Nanobody variants against an Erysipelotrichales recombinase

The nanobody covers a patch of the target where a loop rich in arginine and glycine runs into a helix bearing isoleucine, leucine and tyrosine, with another tyrosine and more basic residues alongside. The target is a resolvase/invertase-type recombinase catalytic domain-containing protein from Erysipelotrichales. All structures and binding effects here come from computation, not measurement.

Target sequence: MQKQIKAWIYCRVREGGSRILLDYQAAALEDYALKNNMNIVGVIKEISEGKWLDSFKMNFLINAIRKKEINIVLVYCPSRISIYRDIVDEFEMFCHVHHVQLISIKEYMISQLT

Starting nanobody (VHH): ELQLVESGGGLVQAGGSLTVSCAASGSVSRIKVMGWSRQAPGKERELVAEISMGGSIWYADTVKGRFTISRDNAKNTLYLQMNSLKPEDTAMYYCAAPLGSYGSDPGGTYWGQGTQVTVSG

Here is the predicted structure of the unmutated complex.
């Protein structure tokens, strides 16, 4: 059987952020996954300040990574994971240790507009 | 530079209606979404309604069915028609235009100065 790339989409906007733009974030990531032949196995949309990796939804993603149930985490940009760079770096290391690739699509999206 | 100016606030009795407006000027071509947020004294600002340039609309559950958001593209003006007003709707109402297309722009959101809506009774 051909092995499929399993992707999990994570979207976030800050408190008071736009719900419509959160949906656009998810749609852009879903389109990217489709164009790259990824099997989307989860989509998380979260409204939070993105300071710590302690929300219920984030812990659900972390557990999926730890159990090696996915190959890729898709985000629009790294700051969707956390507003603190050192926490983003820790998350990237955690993904790497569990053989999960963190893919940020912002630069790809910008290149498609030129 | 984008500028947002609200108007139309005032005092209204419970059960009444009021429409607030927001005129956008300057770099209006950057706007993908406009919306209304409100803040009552001592409370956090909450998103009330949004409308995209493509016509998608979102309402908070607390106002759904009572408030109508709309936009006049020719005038770059955003409206919020508020019906069946309750004392709990009393707040400063702010016009907002989030930057960027995906809610992740580091520049955040452009805000107007606000217009006060007070619902008595």
């Amino acid at each position: 059987m051909q092995k499929q790339i399993k992707a999990w989409i994570y979207c976030r906007v800050r408190e008071g952020g736009s719900r419509i733009l959160l949906d656009y974030q998810a749609a852009a990531l879903e389109d990217y996954a489709l164009k790259n032949n990824m099997n989307i196995v989860g989509v998380i949309k979260e409204i939070s300040e993105g300071k710590w990796l302690d929300s219920f939804k984030m812990n659900f993603l972390i557990n999926a990574i730890r159990k090696k149930e996915i190959n890729i985490v898709l985000v629009y940009c790294p700051s969707r994971i956390s507003i603190y760079r050192d926490i983003v770096d820790e998350f990237e290391m955690f993904c790497h240790v569990h053989h999960v690739q963190l893919i940020s699509i912002k630069e790809y999206m910008i290149s498609q507009l030129t | 530079e984008l500028q947002l100016v609200e108007s139309g606030g005032g005092l209204v009795q419970a059960g009444g209606s009021l429409t607030v407006s927001c005129a956008a000027s300057g770099s209006v071509s950057r706007i993908k979404v406009m919306g209304w947020s409100r803040q009552a004294p001592g409370k956090e600002r909450e998103l009330v309604a949004e409308i995209s340039m493509g016509g998608s609309i979102w309402y908070a559950d607390t106002v759904k069915g009572r408030f109508t958001i709309s936009r006049d593209n020719a005038k770059n003006t955003l409206y919020l028609q508020m019906n069946s007003l309750k004392p709990e709707d009393t707040a400063m109402y702010y016009c907002a235009a989030p930057l960027g297309s995906y809610g992740s722009d580091p520049g955040g959101t452009y805000w107007g100065q606000g217009t006060q809506v007070t619902v008595s009774g």

Numbering is sequential along each chain, not by an antibody scheme. Each candidate is made from the incumbent, the best design so far, and compared with it.

The first candidate combines S56P and I57A in CDR2 with Y102R in CDR3. S56 and I57 only graze the target helix, while Y102 packs against target Y24, Q25, A28, Y76 and M109 and makes a backbone hydrogen bond to Q25. Predicted affinity drops sharply. No reliable pose emerges, though losing so well-packed a ring is a plausible cause.

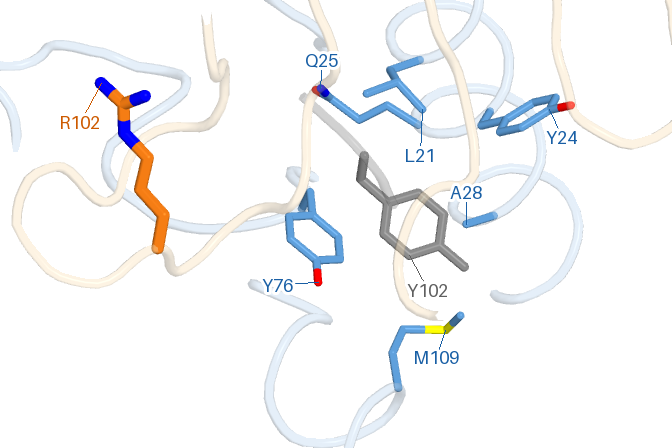
Y102R overlaid on the incumbent's pose, with the old side chain gray, the new one orange, and target residues including Y24, Q25 and Y76 blue. Only one of the repeated predictions is pictured each time, with dashes for its possible hydrogen bonds; some don't hold up in repeat predictions, and the text doesn't count them.

Next are E50D and Y102F. Y102 lies against the target helix, and E50 in CDR2 hydrogen-bonds to target S18 and the backbone of R19 and I20. Binding is expected to deteriorate greatly, and the pose is uncertain. Aspartate may be too short to reach the start of the helix, but the missing tyrosine hydroxyl could also matter.

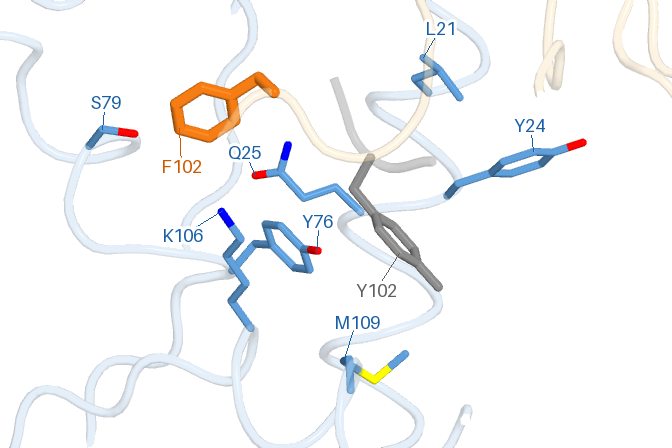
Y102F on the incumbent's pose, near target Y24, Y76 and M109.

Y102R is now paired with G103Y, changing the packed tyrosine and a glycine that skims target V13, L21 and R80. Modeling suggests much looser binding. With no trustworthy pose, the two effects cannot be separated, although Y102R is shared with the first candidate.

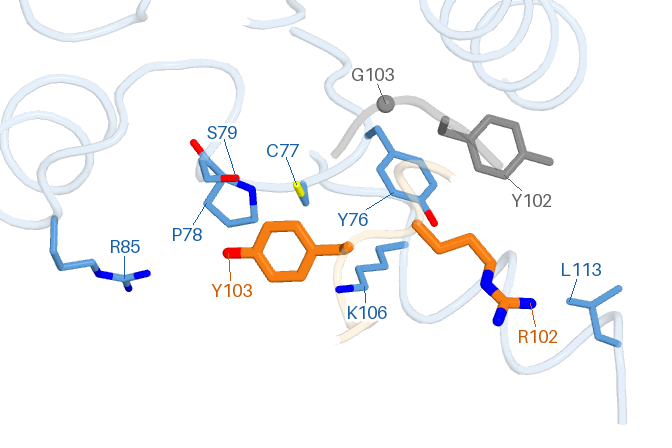
G103Y and Y102R on the incumbent's pose, near target Y76, C77 and K106.

Another candidate takes W58Y, Y102R and G103L. Besides the same CDR3 pair, it alters the CDR2 tryptophan resting against target R19. The predicted effect on binding is strongly unfavorable. The contacts are unresolved, but the recurring losses suggest that a flexible, charged arginine poorly replaces the ring at 102.

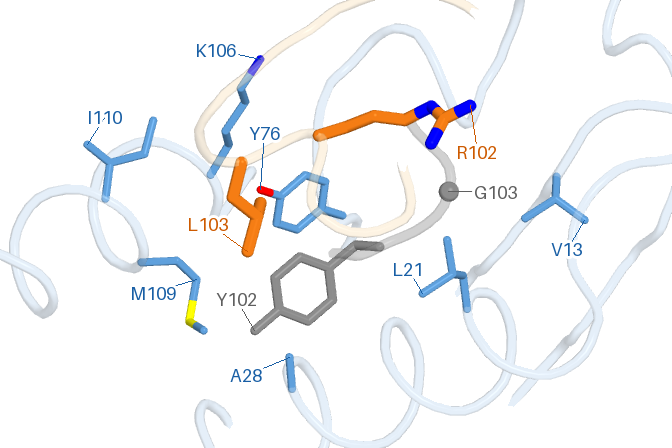
Y102R and G103L on the incumbent's pose, near target V13, L21 and Y76.

V33T, I51L and S56L come together. V33 in CDR1 sits against target I20 and L21, while I51 and S56 lightly touch I20. The set is predicted to weaken binding greatly. No dependable pose results; threonine's hydroxyl may be unwelcome against two hydrophobic side chains.

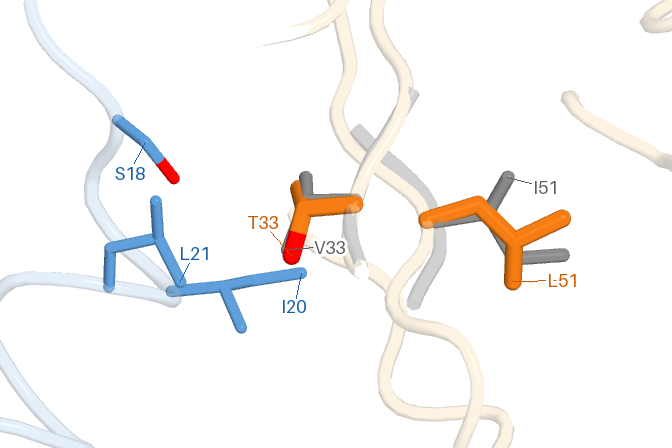
V33T and I51L on the incumbent's pose, with target S18, I20 and L21.

W58Y and S101F replace the tryptophan on target R19 and a CDR3 serine that brushes target L21 and Y24. In prediction, this looks like a worse binder than the incumbent. Its placement is uncertain, so contacts offer no explanation.

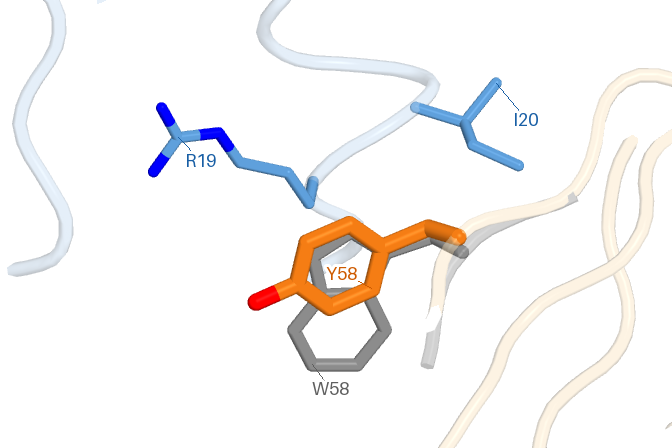
W58Y with target R19 and I20.

S56W, W58Y and S104W change a peripheral serine, the tryptophan on target R19, and a CDR3 serine packed against target Y76 and R80. Computed affinity falls steeply. The pose is unresolved, and two new tryptophans may be more bulk than the interface can accommodate.

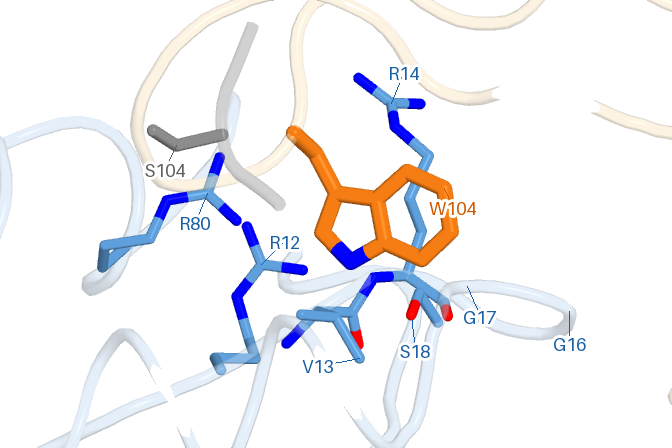
S104W on the incumbent's pose, near target R12, R14 and R80.

The next candidate carries I51Y, I57T and S104D. Both isoleucines graze target I20, and S104 lies against target Y76 and R80. Binding is predicted to improve, and all three substitutions pass into the new incumbent. D104 keeps the packing on Y76, gives up that on R80, and forms a salt bridge with target K106. Y51 and T57 remain marginal, while binder W58 gains contact with target I20. An acid plausibly suits this basic region, though its contribution is not isolated.

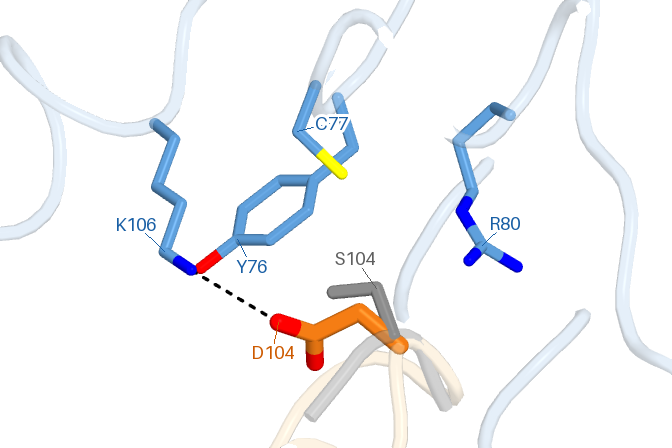
S104D with target Y76, C77, R80 and K106.

W58Y and S101F are tried again on this background, where W58 touches target R19 and I20 and S101 skims target L21 and Y24. The modeled complex suggests looser binding than the incumbent's. Y58 keeps both partners, and F101 is as peripheral as the serine. The smaller ring at 58 may bury less surface, but the contacts do not explain the loss.

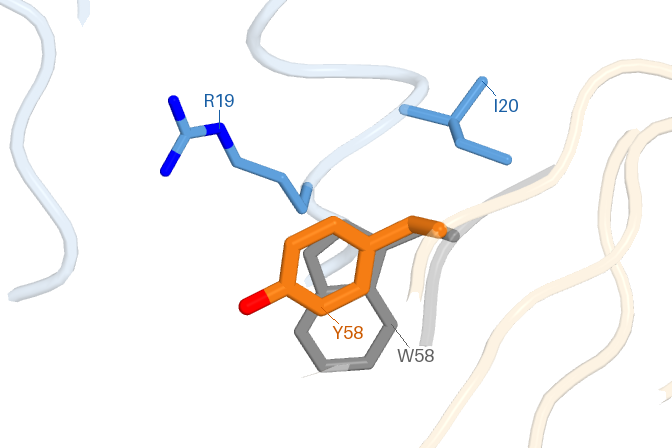
W58Y beside target R19 and I20.

G103Y and D105R both fall in CDR3. G103 lightly touches target R12, V13, L21, Q25 and R80, and D105 forms a salt bridge with target R14. The computed effect on binding is highly unfavorable. No pose is reliable, but turning an attraction to R14 into a repulsion is a likely cost.

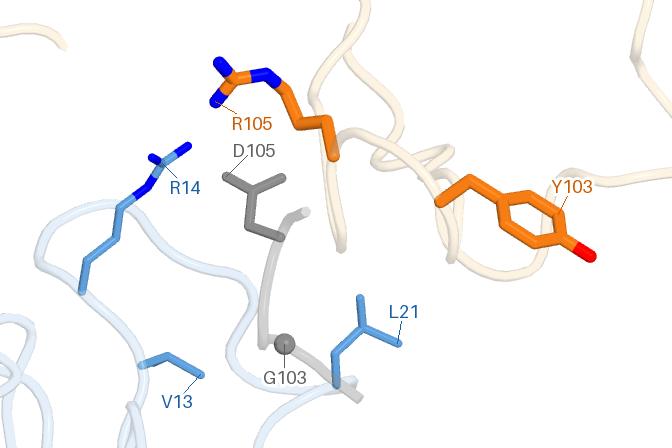
D105R and G103Y on the incumbent's pose, with target V13, R14 and L21.

E50F, W58D and Y102L replace the glutamate bonded to the start of the target helix, the tryptophan on target R19 and I20, and the tyrosine farther along that helix. Together they greatly weaken predicted binding, leaving no credible pose. Phenylalanine cannot make glutamate's hydrogen bonds and two packed rings are gone, so several losses probably add up.

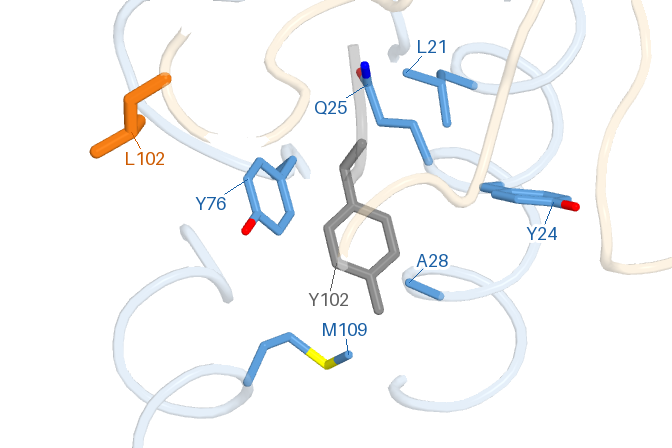
Y102L on the incumbent's pose, near target Y24, Q25 and Y76.

E50R comes with the reversion D104S. E50 bonds to target S18, R19 and I20, and D104 pairs with target K106. The variant looks, by computation, like a far worse binder, and its pose is uncertain. Serine at 104 supports a pose in the starting design, so suspicion falls mainly on the charge reversal at 50.

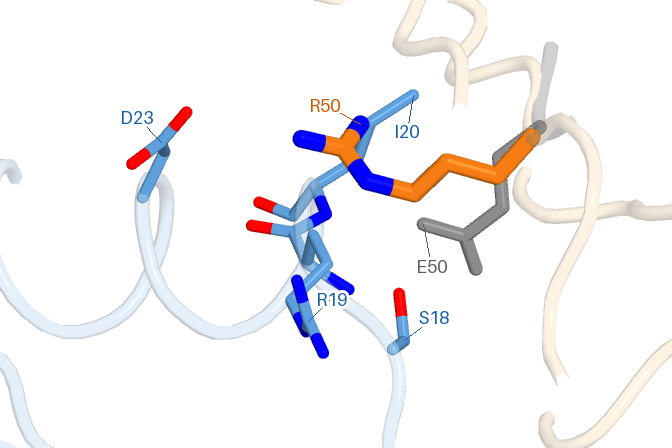
E50R on the incumbent's pose, with target S18, R19, I20 and D23.

W58R, S101V and G103W alter the tryptophan on target R19 and I20 and two small residues grazing target L21. Predicted affinity decreases greatly. The new contacts cannot be assigned; arginine may repel target R19, and tryptophan may crowd position 103.

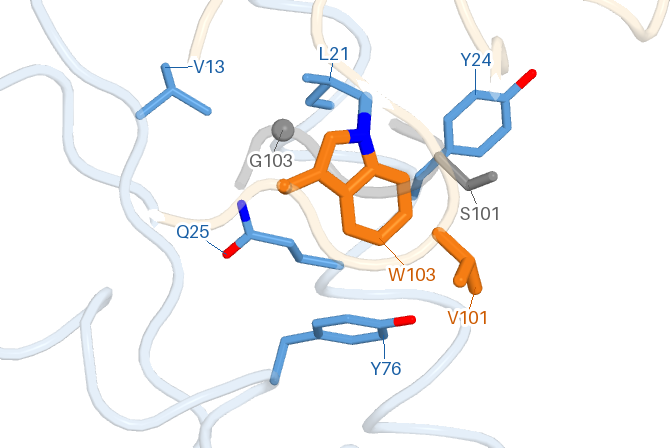
G103W and S101V near target V13, L21, Y24 and Y76.

S52R and G103I replace a CDR2 serine packed on target I20 and the glycine skimming target V13 and L21. Binding is expected to deteriorate severely. No convincing pose is found, perhaps because a long arginine or a branched isoleucine does not fit where a small residue sits.

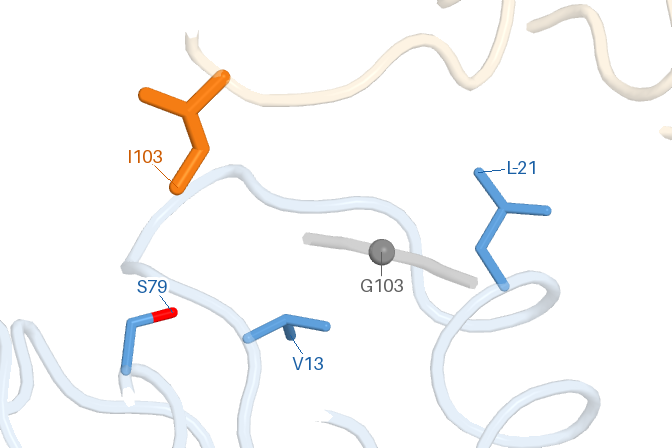
G103I on the incumbent's pose, with target V13, L21 and S79.

S101M is combined with G103Y. Both old residues make only glancing contacts, S101 with target L21 and Y24, and G103 with a group including target V13 and R80. The modeled complex suggests tighter binding, and this candidate becomes the incumbent. Y103 packs against target Y76, C77 and R80, while M101 stays peripheral. Binder D104 leaves target Y76 and K106 for a salt bridge with R14, and binder W58 loses target I20. The added aromatic packing is the likeliest benefit, though methionine may contribute. If so, the earlier G103Y candidates may suffer from their companion substitutions, Y102R and D105R.

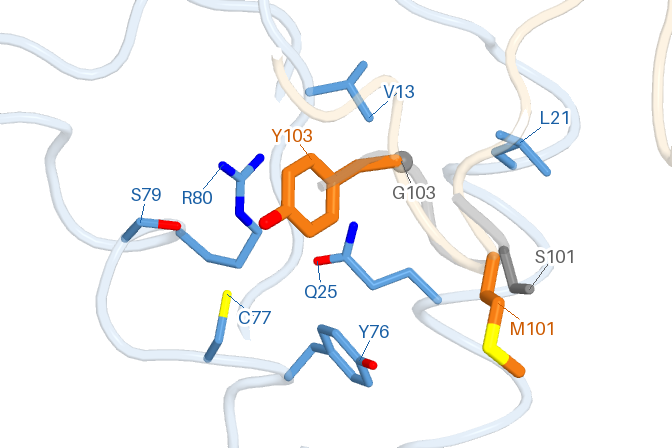
G103Y and S101M near target L21, Y76, C77 and R80.

P98G, Y102T and Y103R all lie in CDR3. P98 rests on target L21, Y102 on Y24, Q25, A28 and Y76, and Y103 on Y76, C77 and R80. The predicted effect on binding is strongly unfavorable. The pose is unresolved; removing both rings and a loop-stiffening proline probably dismantles much of the packing.

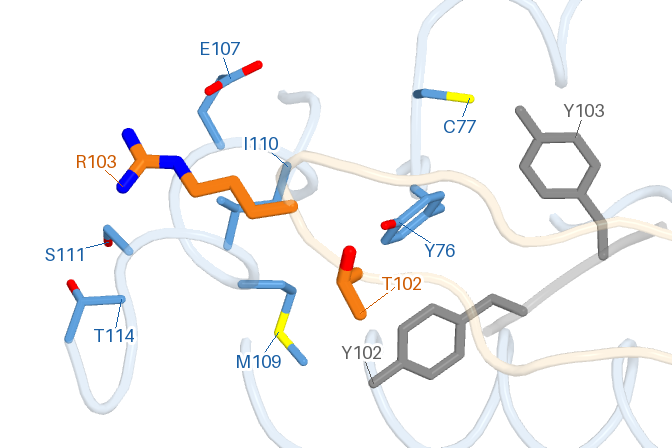
Y102T and Y103R on the incumbent's pose, near target Y76, C77 and M109.

The best design overall carries I51Y, I57T, S101M, G103Y and S104D. It is predicted to bind far better than the start, with moderate confidence in its modeled interface.

Final sequence: ELQLVESGGGLVQAGGSLTVSCAASGSVSRIKVMGWSRQAPGKERELVAEYSMGGSTWYADTVKGRFTISRDNAKNTLYLQMNSLKPEDTAMYYCAAPLGMYYDDPGGTYWGQGTQVTVSG

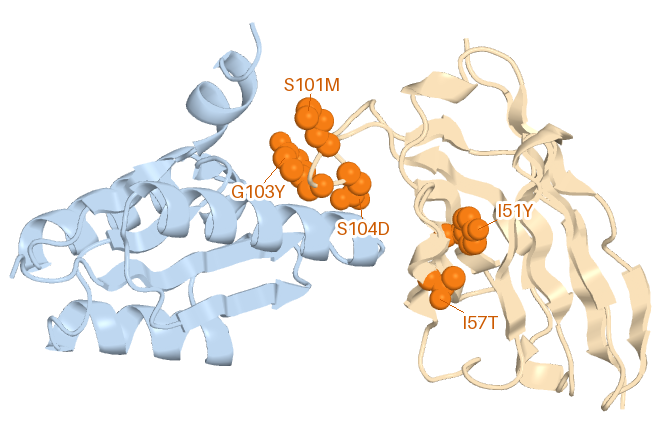
The whole final complex, with the target pale blue, the binder pale orange, and side chains that differ from the start as orange spheres.

Against this target, the predictions favor a glutamate at binder position 50, hydrogen-bonded to target S18 and the backbone of R19 and I20. Around it they favor compact residues, V33, S52 and P98, on the target's I20 and L21 patch, with W58 and framework L47 against target R19. In CDR3 they favor Y102 across the target helix and Y76, a second tyrosine at 103 against target Y76, C77 and R80, and an aspartate at 104 within reach of a basic residue, target R14 in the final model. Binder positions 51, 57 and 101 make little direct contact.

Because the substitutions always come in groups, what to avoid is an inference. The predictions disfavor candidates that replace binder E50, W58 or Y102, even conservatively, and those that bring arginine to this already basic surface.